The surface this nanobody covers belongs to a thioredoxin-like fold domain-containing protein from Betaproteobacteria. It is built from several loops and parts of two helices, and it offers a tryptophan, a cysteine, some accessible backbone and a group of positively charged arginines.

Target sequence: MALDASVMRAQAKPMVVLYSQAECSWCEEARHYLVPMSTAPASRDHALFRQVNIDSEVTLTDFGGVRTTHRAFARARKVRLTPTVVLYDADGKQLGEAIVGMRLPDFYGQYIINAIEAARSTLKPH

Starting nanobody: EVQLLESGGGLVQAGDSLRLSCAASGRTSSINSIGWFRQAPGKEREFVAAIILIGGRTYYADSVKGRFTISRDNAKNTVYLQMNSLKPEDTAIYYCAASFGLLSDEEPIEEDFAYWGQGTQVTVSS

Predicted starting complex, target first:
């Protein structure tokens, strides 16, 4: 996260975080939307894409350079349900509303695209 | 939209059994988990039991473990709460609730659930 923050500031990019966990079929469905976005020319340069596993004790470094775990990172941000997609700026501030669950799965991809565009507008330097 | 309708409540004697039903209708494909909460007069609503619809993982409050069993009928979009060895302290309005994301490994809380039924009264006389 901390190394990503430097790129995010330089390029005015949000980070898209997918919160996931084991045995989560809707998380697999969320990845079916997010993975192509992270590689496709139309979207890959619009945001950084990362995954946090709310059930994992694997270490990560947060936006401030502090060592934590995936589980602790999610708890600090009160993410309890998966899939949850949240967009952040380089300081780890949440951009817009969290996209929780799969309430309208046919529109899930569009919700993420709209969230990325809204976040980019907020971050866009003049 | 999702609508939840509880049924099966009533007046019973201590030691008796009851089975509550929660029938879901509307956009039921958006539901990941169903839970039961209860509220006794003058008290805050408390967690009772929950089930993840895919895979069937269950959660129970300590006060009901071994006495209550949550289950589902896949064909009917219906979840059941079998309540055995009922005690006067089980007297409450029982609410069915649904979440649109996968529950974590922690005990569920009210904030995990977006859809709520109107409740069914269970009264256990001594």
């Amino acid at each position: 996260m901390a190394l990503d923050a430097s790129v995010m500031r330089a390029q005015a990019k949000p980070m898209v975080v997918l919160y996931s966990q084991a045995e989560c079929s809707w998380c697999e469905e969320a990845r079916h939307y997010l993975v192509p976005m992270s590689t496709a020319p139309a979207s890959r340069d619009h945001a950084l894409f990362r995954q946090v596993n709310i059930d994992s004790e694997v270490t990560l470094t947060d936006f401030g350079g502090v060592r934590t775990t995936h589980r602790a990172f999610a708890r600090a941000r009160k993410v309890r349900l998966t899939p949850t997609v949240v967009l952040y700026d380089a300081d780890g501030k949440q951009l817009g509303e969290a996209i929780v669950g799969m309430r309208l799965p046919d529109f899930y991809g569009q919700y993420i695209i709209n969230a990325i565009e809204a976040a980019r507008s907020t971050l866009k330097p003049h | 939209e999702v609508q939840l309708l509880e049924s099966g409540g009533g007046l019973v004697q201590a030691g008796d059994s009851l089975r509550l039903s929660c029938a879901a209708s509307g956009r039921t494909s958006s539901i990941n988990s169903i839970g039961w909460f209860r509220q006794a007069p003058g008290k805050e609503r408390e967690f009772v039991a929950a089930i993840i619809l895919i895979g069937g993982r269950t959660y129970y409050a300590d006060s009901v473990k071994g006495r209550f069993t949550i289950s589902r009928d896949n064909a009917k979009n219906t979840v059941y709460l079998q309540m055995n060895s009922l005690k006067p302290e089980d007297t409450a309005i029982y609410y069915c609730a649904a979440s649109f994301g996968l529950l974590s490994d922690e005990e569920p809380i009210e904030e995990d659930f977006a859809y709520w039924g109107q409740g069914t009264q269970v009264t256990v006389s001594s």

Residues are numbered sequentially along each chain, without an antibody scheme. All the structures and binding outcomes here are computed, and none has been measured.

In the starting design, the long CDR3 loop makes most of the contact. Its Leu102 and Leu103 form backbone hydrogen bonds with the target, while its Asp105, Glu106 and Asp112 pair with target arginines. CDR1 rests against the target's Trp26, Arg103 and Leu104. Each trial mutates the current lead, meaning the best design so far, and is compared with it.

Trial 1 changes glycine 101 to leucine in CDR3, where the glycine grazes the target's Leu81, Thr82 and Gly101. The mutation is predicted to impair binding severely. No reliable bound arrangement emerges, perhaps because the loop runs too close to the target to fit a large side chain. The glycine stays.

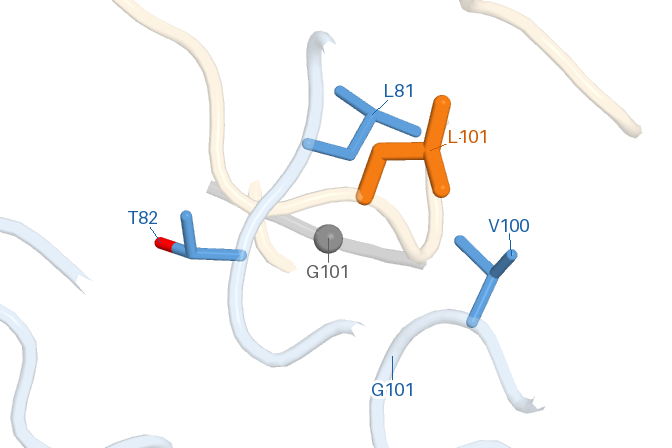
Glycine 101 to leucine is overlaid on the earlier pose, with the old residue gray, the new one orange, and target Leu81, Thr82, Val100 and Gly101 blue. These views use one predicted model apiece and draw its polar contacts as dashes; a bond that most other predictions lack is treated as absent in the text.

Trial 2 takes tyrosine 115 to arginine at the end of CDR3, where the ring lightly brushes target Arg103. This variant is expected to be a weaker binder and is dropped. Its placement on the target is uncertain, and repulsion between the two arginines is a plausible cause.

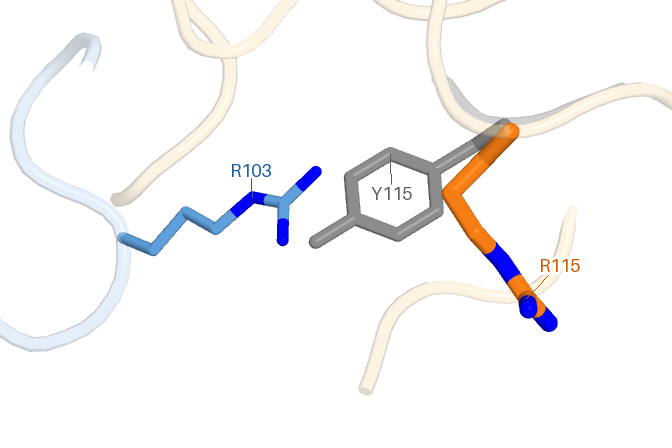
Tyrosine 115 to arginine is overlaid on the earlier pose beside target Arg103.

Trial 3 combines two CDR3 mutations, phenylalanine 100 to proline and serine 104 to valine. The phenylalanine lies against target Arg103, and the serine skims target Gln21, Ile54 and Arg80. The pair is predicted to be very harmful and is discarded. No convincing complex forms in the model. Proline and branched valine both restrict the backbone and could distort the loop, but their effects cannot be separated here.

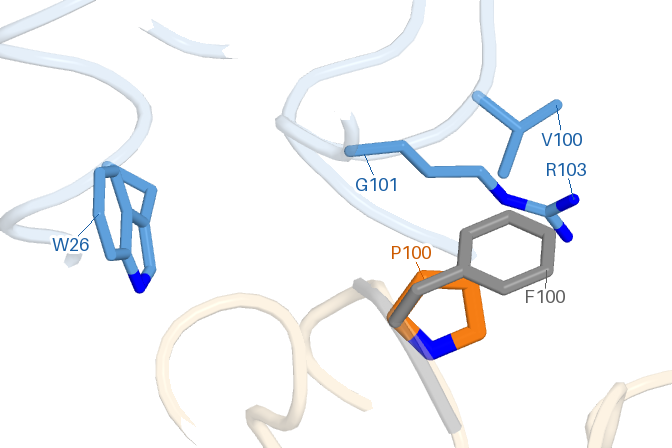
Phenylalanine 100 to proline is shown with target Trp26, Val100, Gly101 and Arg103.

Trial 4 turns aspartate 105 to glycine, removing a CDR3 side chain that forms a salt bridge with target Arg71. The mutation is predicted to be harmless but no improvement, so the aspartate stays. The nanobody now sits differently, with a hydrogen bond between the backbones of its Gly105 and target Ser38. Because the pose changes, the tie says little about the salt bridge's value in the original arrangement.

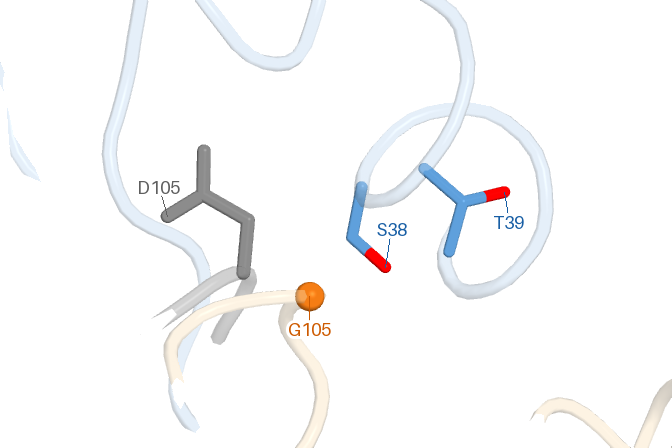
Aspartate 105 to glycine is shown near target Ser38 and Thr39, with the old binder overlaid on the new pose.

Trial 5 moves to CDR1 and changes asparagine 32 to glutamine, at a position that leans on target Trp26. This is predicted to improve binding, and the variant becomes the current lead. The glutamine meets the same tryptophan. Its extra methylene may let the amide settle more comfortably against the ring, although the contacts alone show no difference.

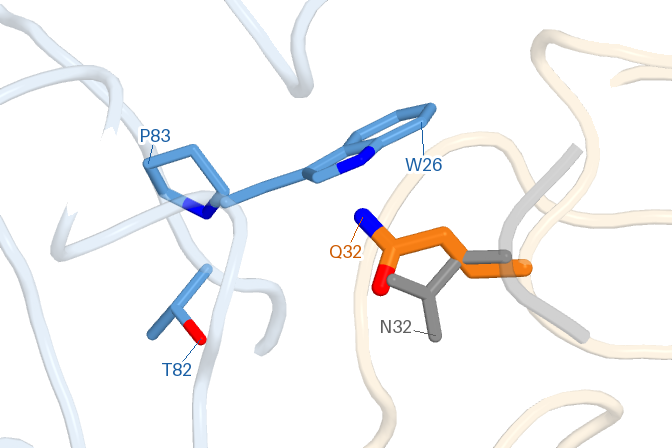
Asparagine 32 to glutamine is shown with target Trp26, Thr82 and Pro83.

Trial 6 returns to the partner of target Arg71, changing aspartate 105 to serine. The result is expected to be a much weaker binder and is set aside. It has no dependable pose. Serine cannot replace the negative charge, and it may lack the flexibility that could explain glycine's alternative fit.

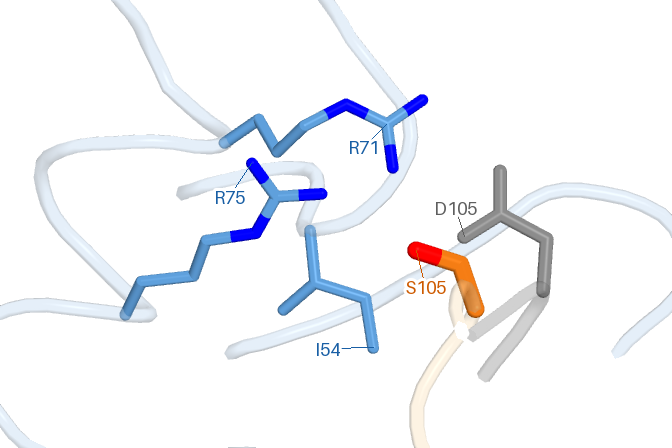
Aspartate 105 to serine is overlaid on the earlier pose near target Ile54, Arg71 and Arg75.

Trial 7 changes isoleucine 109 to leucine, where CDR3 rests on target Arg80. The swap is predicted to be harmless, with no clear gain, and is not kept. Leucine makes the same contact, suggesting that either hydrophobic shape can lie along the arginine's long side chain.

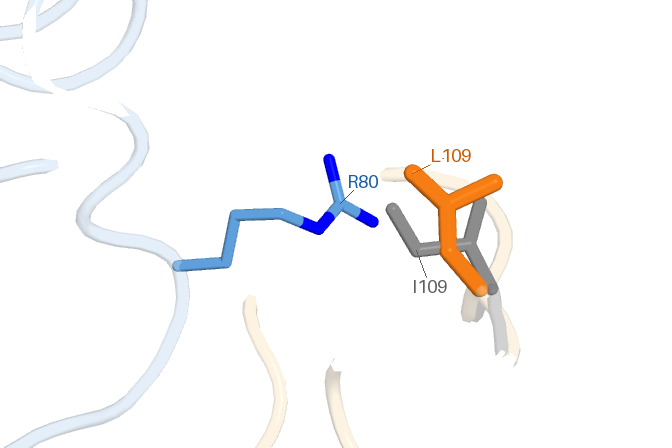
Isoleucine 109 to leucine is shown beside target Arg80.

Trial 8 converts aspartate 112 to asparagine. This CDR3 aspartate sits against target Arg80 and Leu81 and forms a salt bridge with the arginine. The mutation is predicted to impair binding greatly, so the aspartate remains. The variant cannot be placed with confidence. Since asparagine is nearly the same size but neutral, the lost charge is the likely cause.

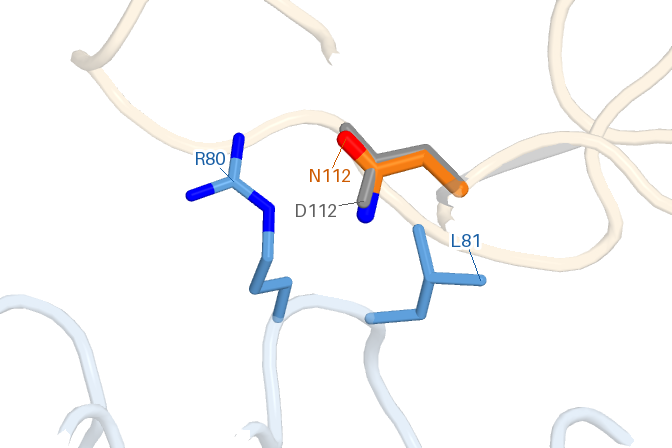
Aspartate 112 to asparagine is overlaid on the earlier pose with target Arg80 and Leu81.

Trial 9 pairs phenylalanine 100 to leucine with isoleucine 109 to leucine. The old CDR3 residues contact target Arg103 and Arg80, respectively. The variant is expected to be a stronger binder, and both mutations join Gln32 in the current lead. Each leucine keeps its predecessor's partner. Leu109 alone makes little difference in trial 7, which points to Leu100, by itself or in combination. A smaller hydrophobic side chain may help the loop settle.

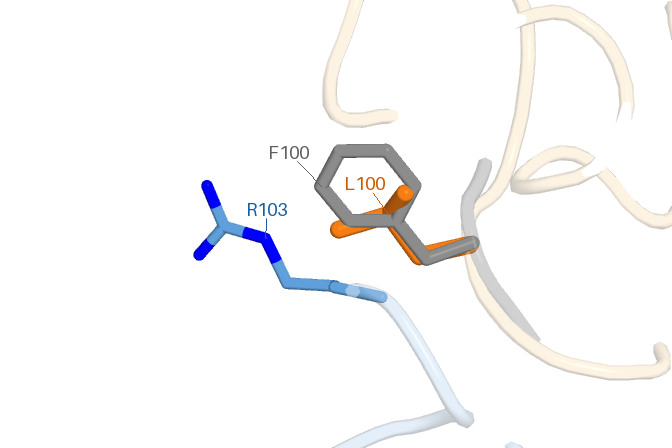
Phenylalanine 100 to leucine is shown beside target Arg103.

Trial 10 changes aspartate 112 to tryptophan, again replacing the residue that pairs with target Arg80 and touches Leu81. This is predicted to be very harmful and is not adopted. No trustworthy pose is found. As with asparagine, the charge is gone, and the large ring may add crowding.

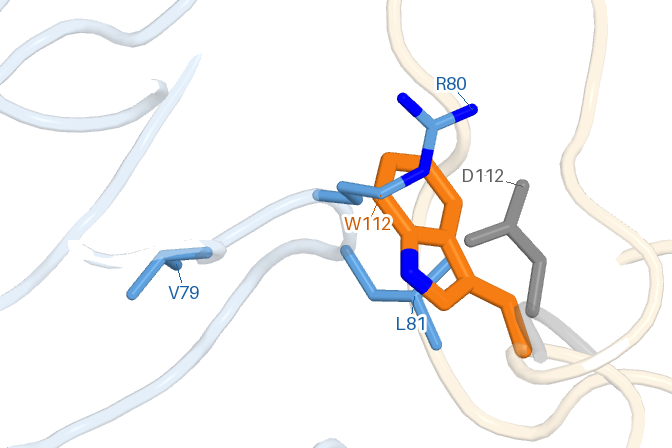
Aspartate 112 to tryptophan is overlaid on the earlier pose near target Val79, Arg80 and Leu81.

Trial 11 takes glycine 101 to tryptophan, where CDR3 just reaches target Leu81 and Thr82. The variant is expected to be a far weaker binder, and the glycine is retained. The model again offers no settled complex. Together with the leucine result, this suggests that the position has little room or needs a backbone shape that glycine adopts easily.

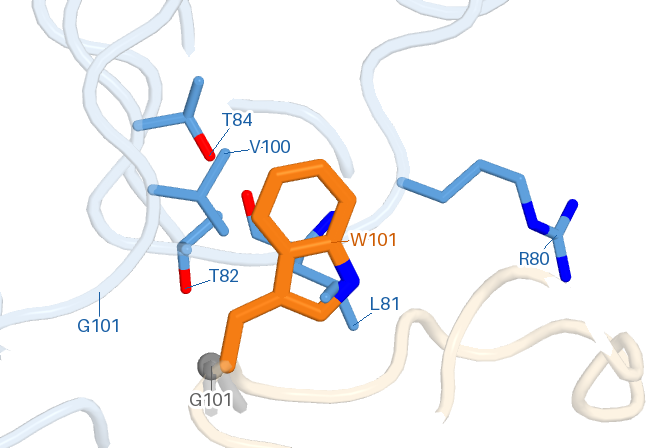
Glycine 101 to tryptophan is overlaid on the earlier pose among target Arg80, Leu81, Thr82, Thr84, Val100 and Gly101.

Trial 12 changes glutamine 32 to phenylalanine at the CDR1 contact with target Trp26. The mutation is predicted to impair binding sharply and is dropped. Yet the ring keeps that contact and also reaches target Pro83 and Gly101. The contacts do not explain the loss, though a rigid ring might fit less comfortably than a flexible polar amide.

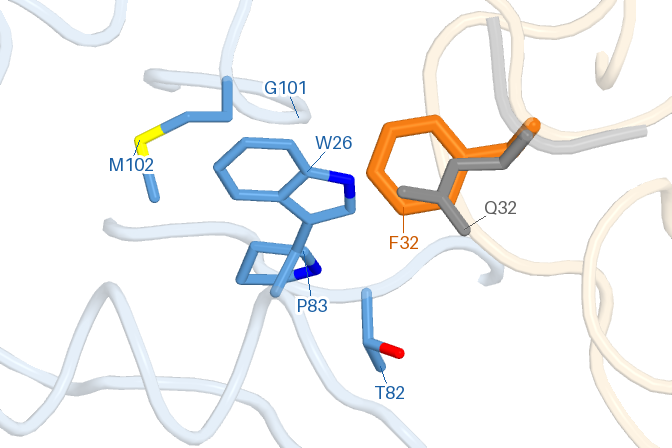
Glutamine 32 to phenylalanine is shown with target Trp26, Thr82, Pro83, Gly101 and Met102.

Trial 13 switches glutamate 107 to tyrosine, at a CDR3 position whose backbone hydrogen bonds to target Arg80. This is predicted to be harmful, so the glutamate stays. The backbone bond survives, but the binder's Asp112 no longer nestles against Arg80. The loop may shift a little, and losing a negative charge near this arginine-rich surface could also matter.

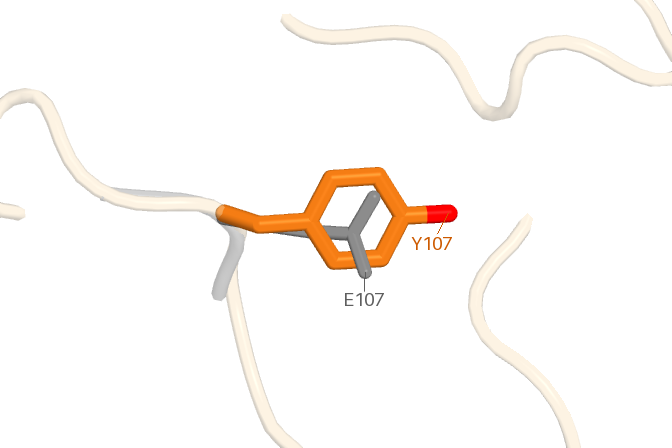
Glutamate 107 to tyrosine is shown with no target residue close enough to draw.

Trial 14 changes serine 30 to threonine in CDR1, where the serine makes glancing contact with target Trp26 and Arg103. The mutation is predicted to leave binding about the same and is not carried forward. Threonine sits more fully against Arg103, but its added methyl group apparently brings little net benefit.

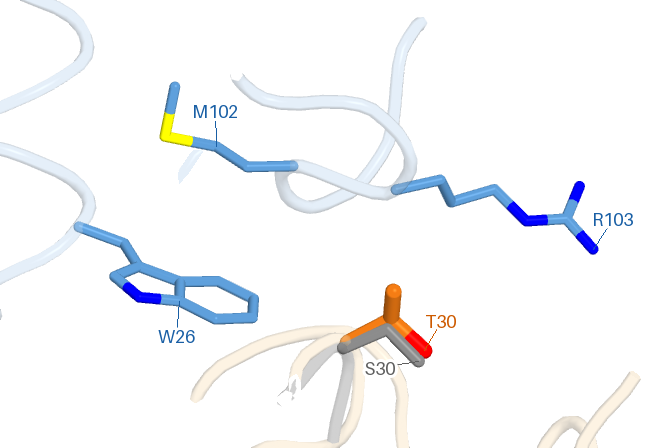
Serine 30 to threonine is shown with target Trp26, Met102 and Arg103.

Trial 15 visits CDR2 with arginine 57 to tyrosine. The arginine only brushes target Gln21. The variant is expected to be a weaker binder and is left behind. Tyrosine makes no consistent contact with the target. Arginine's long polar reach may be useful, but so faint a contact is a thin explanation.

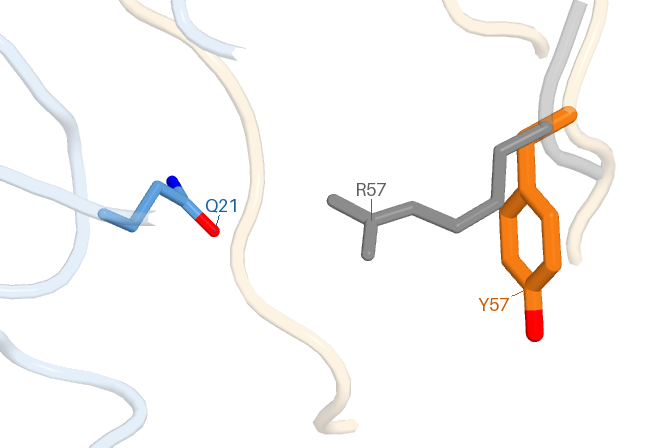
Arginine 57 to tyrosine is shown near target Gln21.

Trial 16 repeats aspartate 105 to serine, now in a lead carrying Leu100 and Leu109, with the aspartate still paired to target Arg71. The mutation is predicted to impair binding, though less drastically than before, and is not kept. Serine finds no lasting partner, which supports the idea that the salt bridge helps hold this pose.

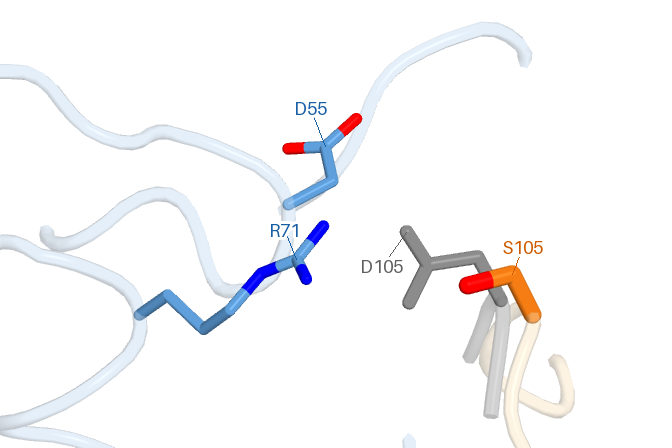
Aspartate 105 to serine is shown with target Asp55 and Arg71.

Trial 17 changes leucine 102 to threonine in CDR3. The leucine lies against target Gln21 and Cys24, while its backbone hydrogen bonds to Gln21 and to the backbone of target Thr82. The mutation is predicted to improve binding greatly and enters the current lead. Threonine keeps the hydrogen bonds and the Cys24 contact but gives up the packing against Gln21. Elsewhere, the binder's Ile54 now meets target Trp26, and its Glu106 gains a salt bridge with target Arg71. The smaller, more polar side chain may let the whole nanobody seat more closely.

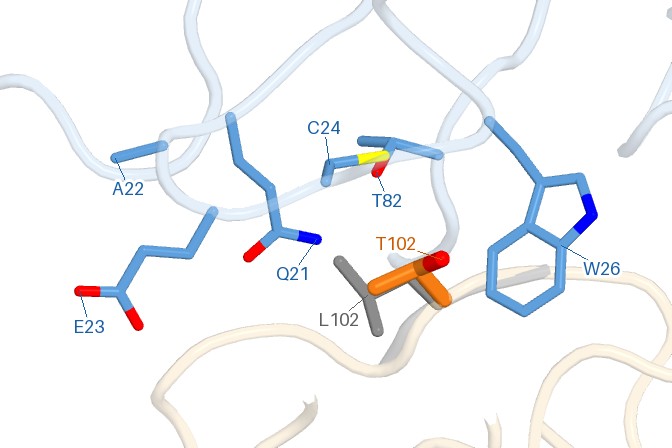
Leucine 102 to threonine is shown with target Gln21, Ala22, Glu23, Cys24, Trp26 and Thr82.

Trial 18 tries glutamine 32 to phenylalanine in this new lead, where the glutamine still rests on target Trp26. It is predicted to be harmful, and the glutamine stays. The ring touches target Trp26, Gly101 and Met102, and the binder's Thr102 gains a hydrogen bond to the backbone of target Thr82. Once again, added contacts fail to account for the outcome, and the ring may simply suit this spot less well than an amide.

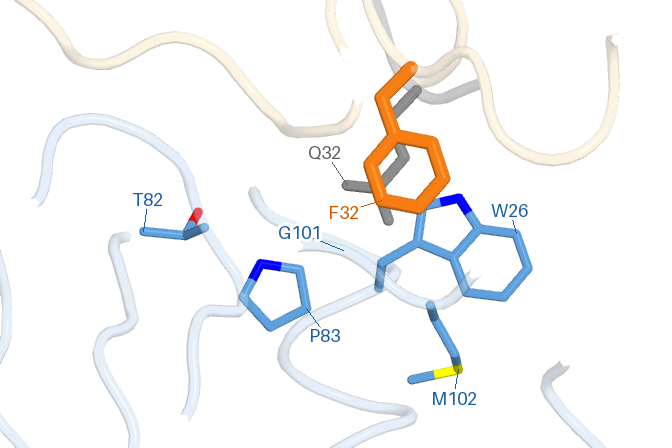
Glutamine 32 to phenylalanine is shown among target Trp26, Thr82, Pro83, Gly101 and Met102.

The best design overall is the one from trial 17: EVQLLESGGGLVQAGDSLRLSCAASGRTSSIQSIGWFRQAPGKEREFVAAIILIGGRTYYADSVKGRFTISRDNAKNTVYLQMNSLKPEDTAIYYCAASLGTLSDEEPLEEDFAYWGQGTQVTVSS

It carries asparagine 32 to glutamine, phenylalanine 100 to leucine, leucine 102 to threonine and isoleucine 109 to leucine. It is expected to be a much stronger binder than the starting nanobody, and its interface is modelled with confidence.

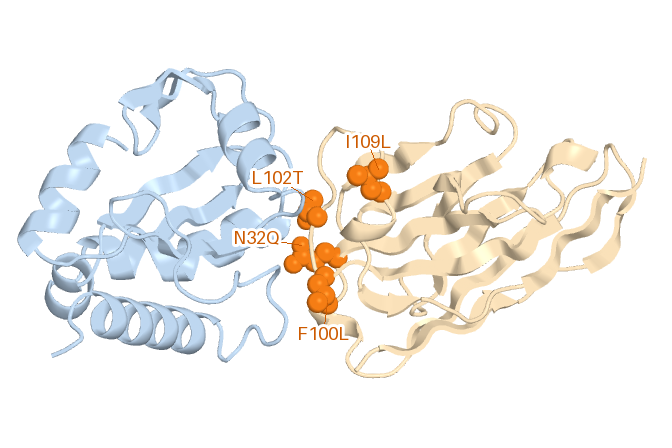
The whole final complex is shown with the target pale blue, the binder pale orange, and side chains that differ from the start as orange spheres.

Against this target, the predictions favor an acidic CDR3 facing the arginines. The binder's Asp105 pairs with target Arg71, its Glu106 with Arg71, Arg75 and Arg80, and its Glu111 and Asp112 with Arg80. Its framework Glu1 adds a salt bridge to target Arg103. Backbone hydrogen bonds from binder positions 102, 103 and 107 fasten the loop to target Gln21, Thr82 and Arg80.

Near the start of that loop, the predictions prefer modest side chains: glycine at 101, threonine at 102, and leucine at 100, at least alongside leucine at 109. Target Trp26 is best served, among the options tried, by glutamine at binder position 32, with the binder's Ile54 also against the ring. There is some freedom at binder position 109, which accepts isoleucine or leucine, and at 30, which accepts serine or threonine.

The binder changes to avoid, by these predictions, are bulk at 101, loss of the charge at 112, serine at 105, phenylalanine at 32, tyrosine at 57 or 107, arginine at 115, and proline at 100 combined with valine at 104. Across this surface, the models favor matched charges and a comfortable fit over larger side chains that merely touch more of the target.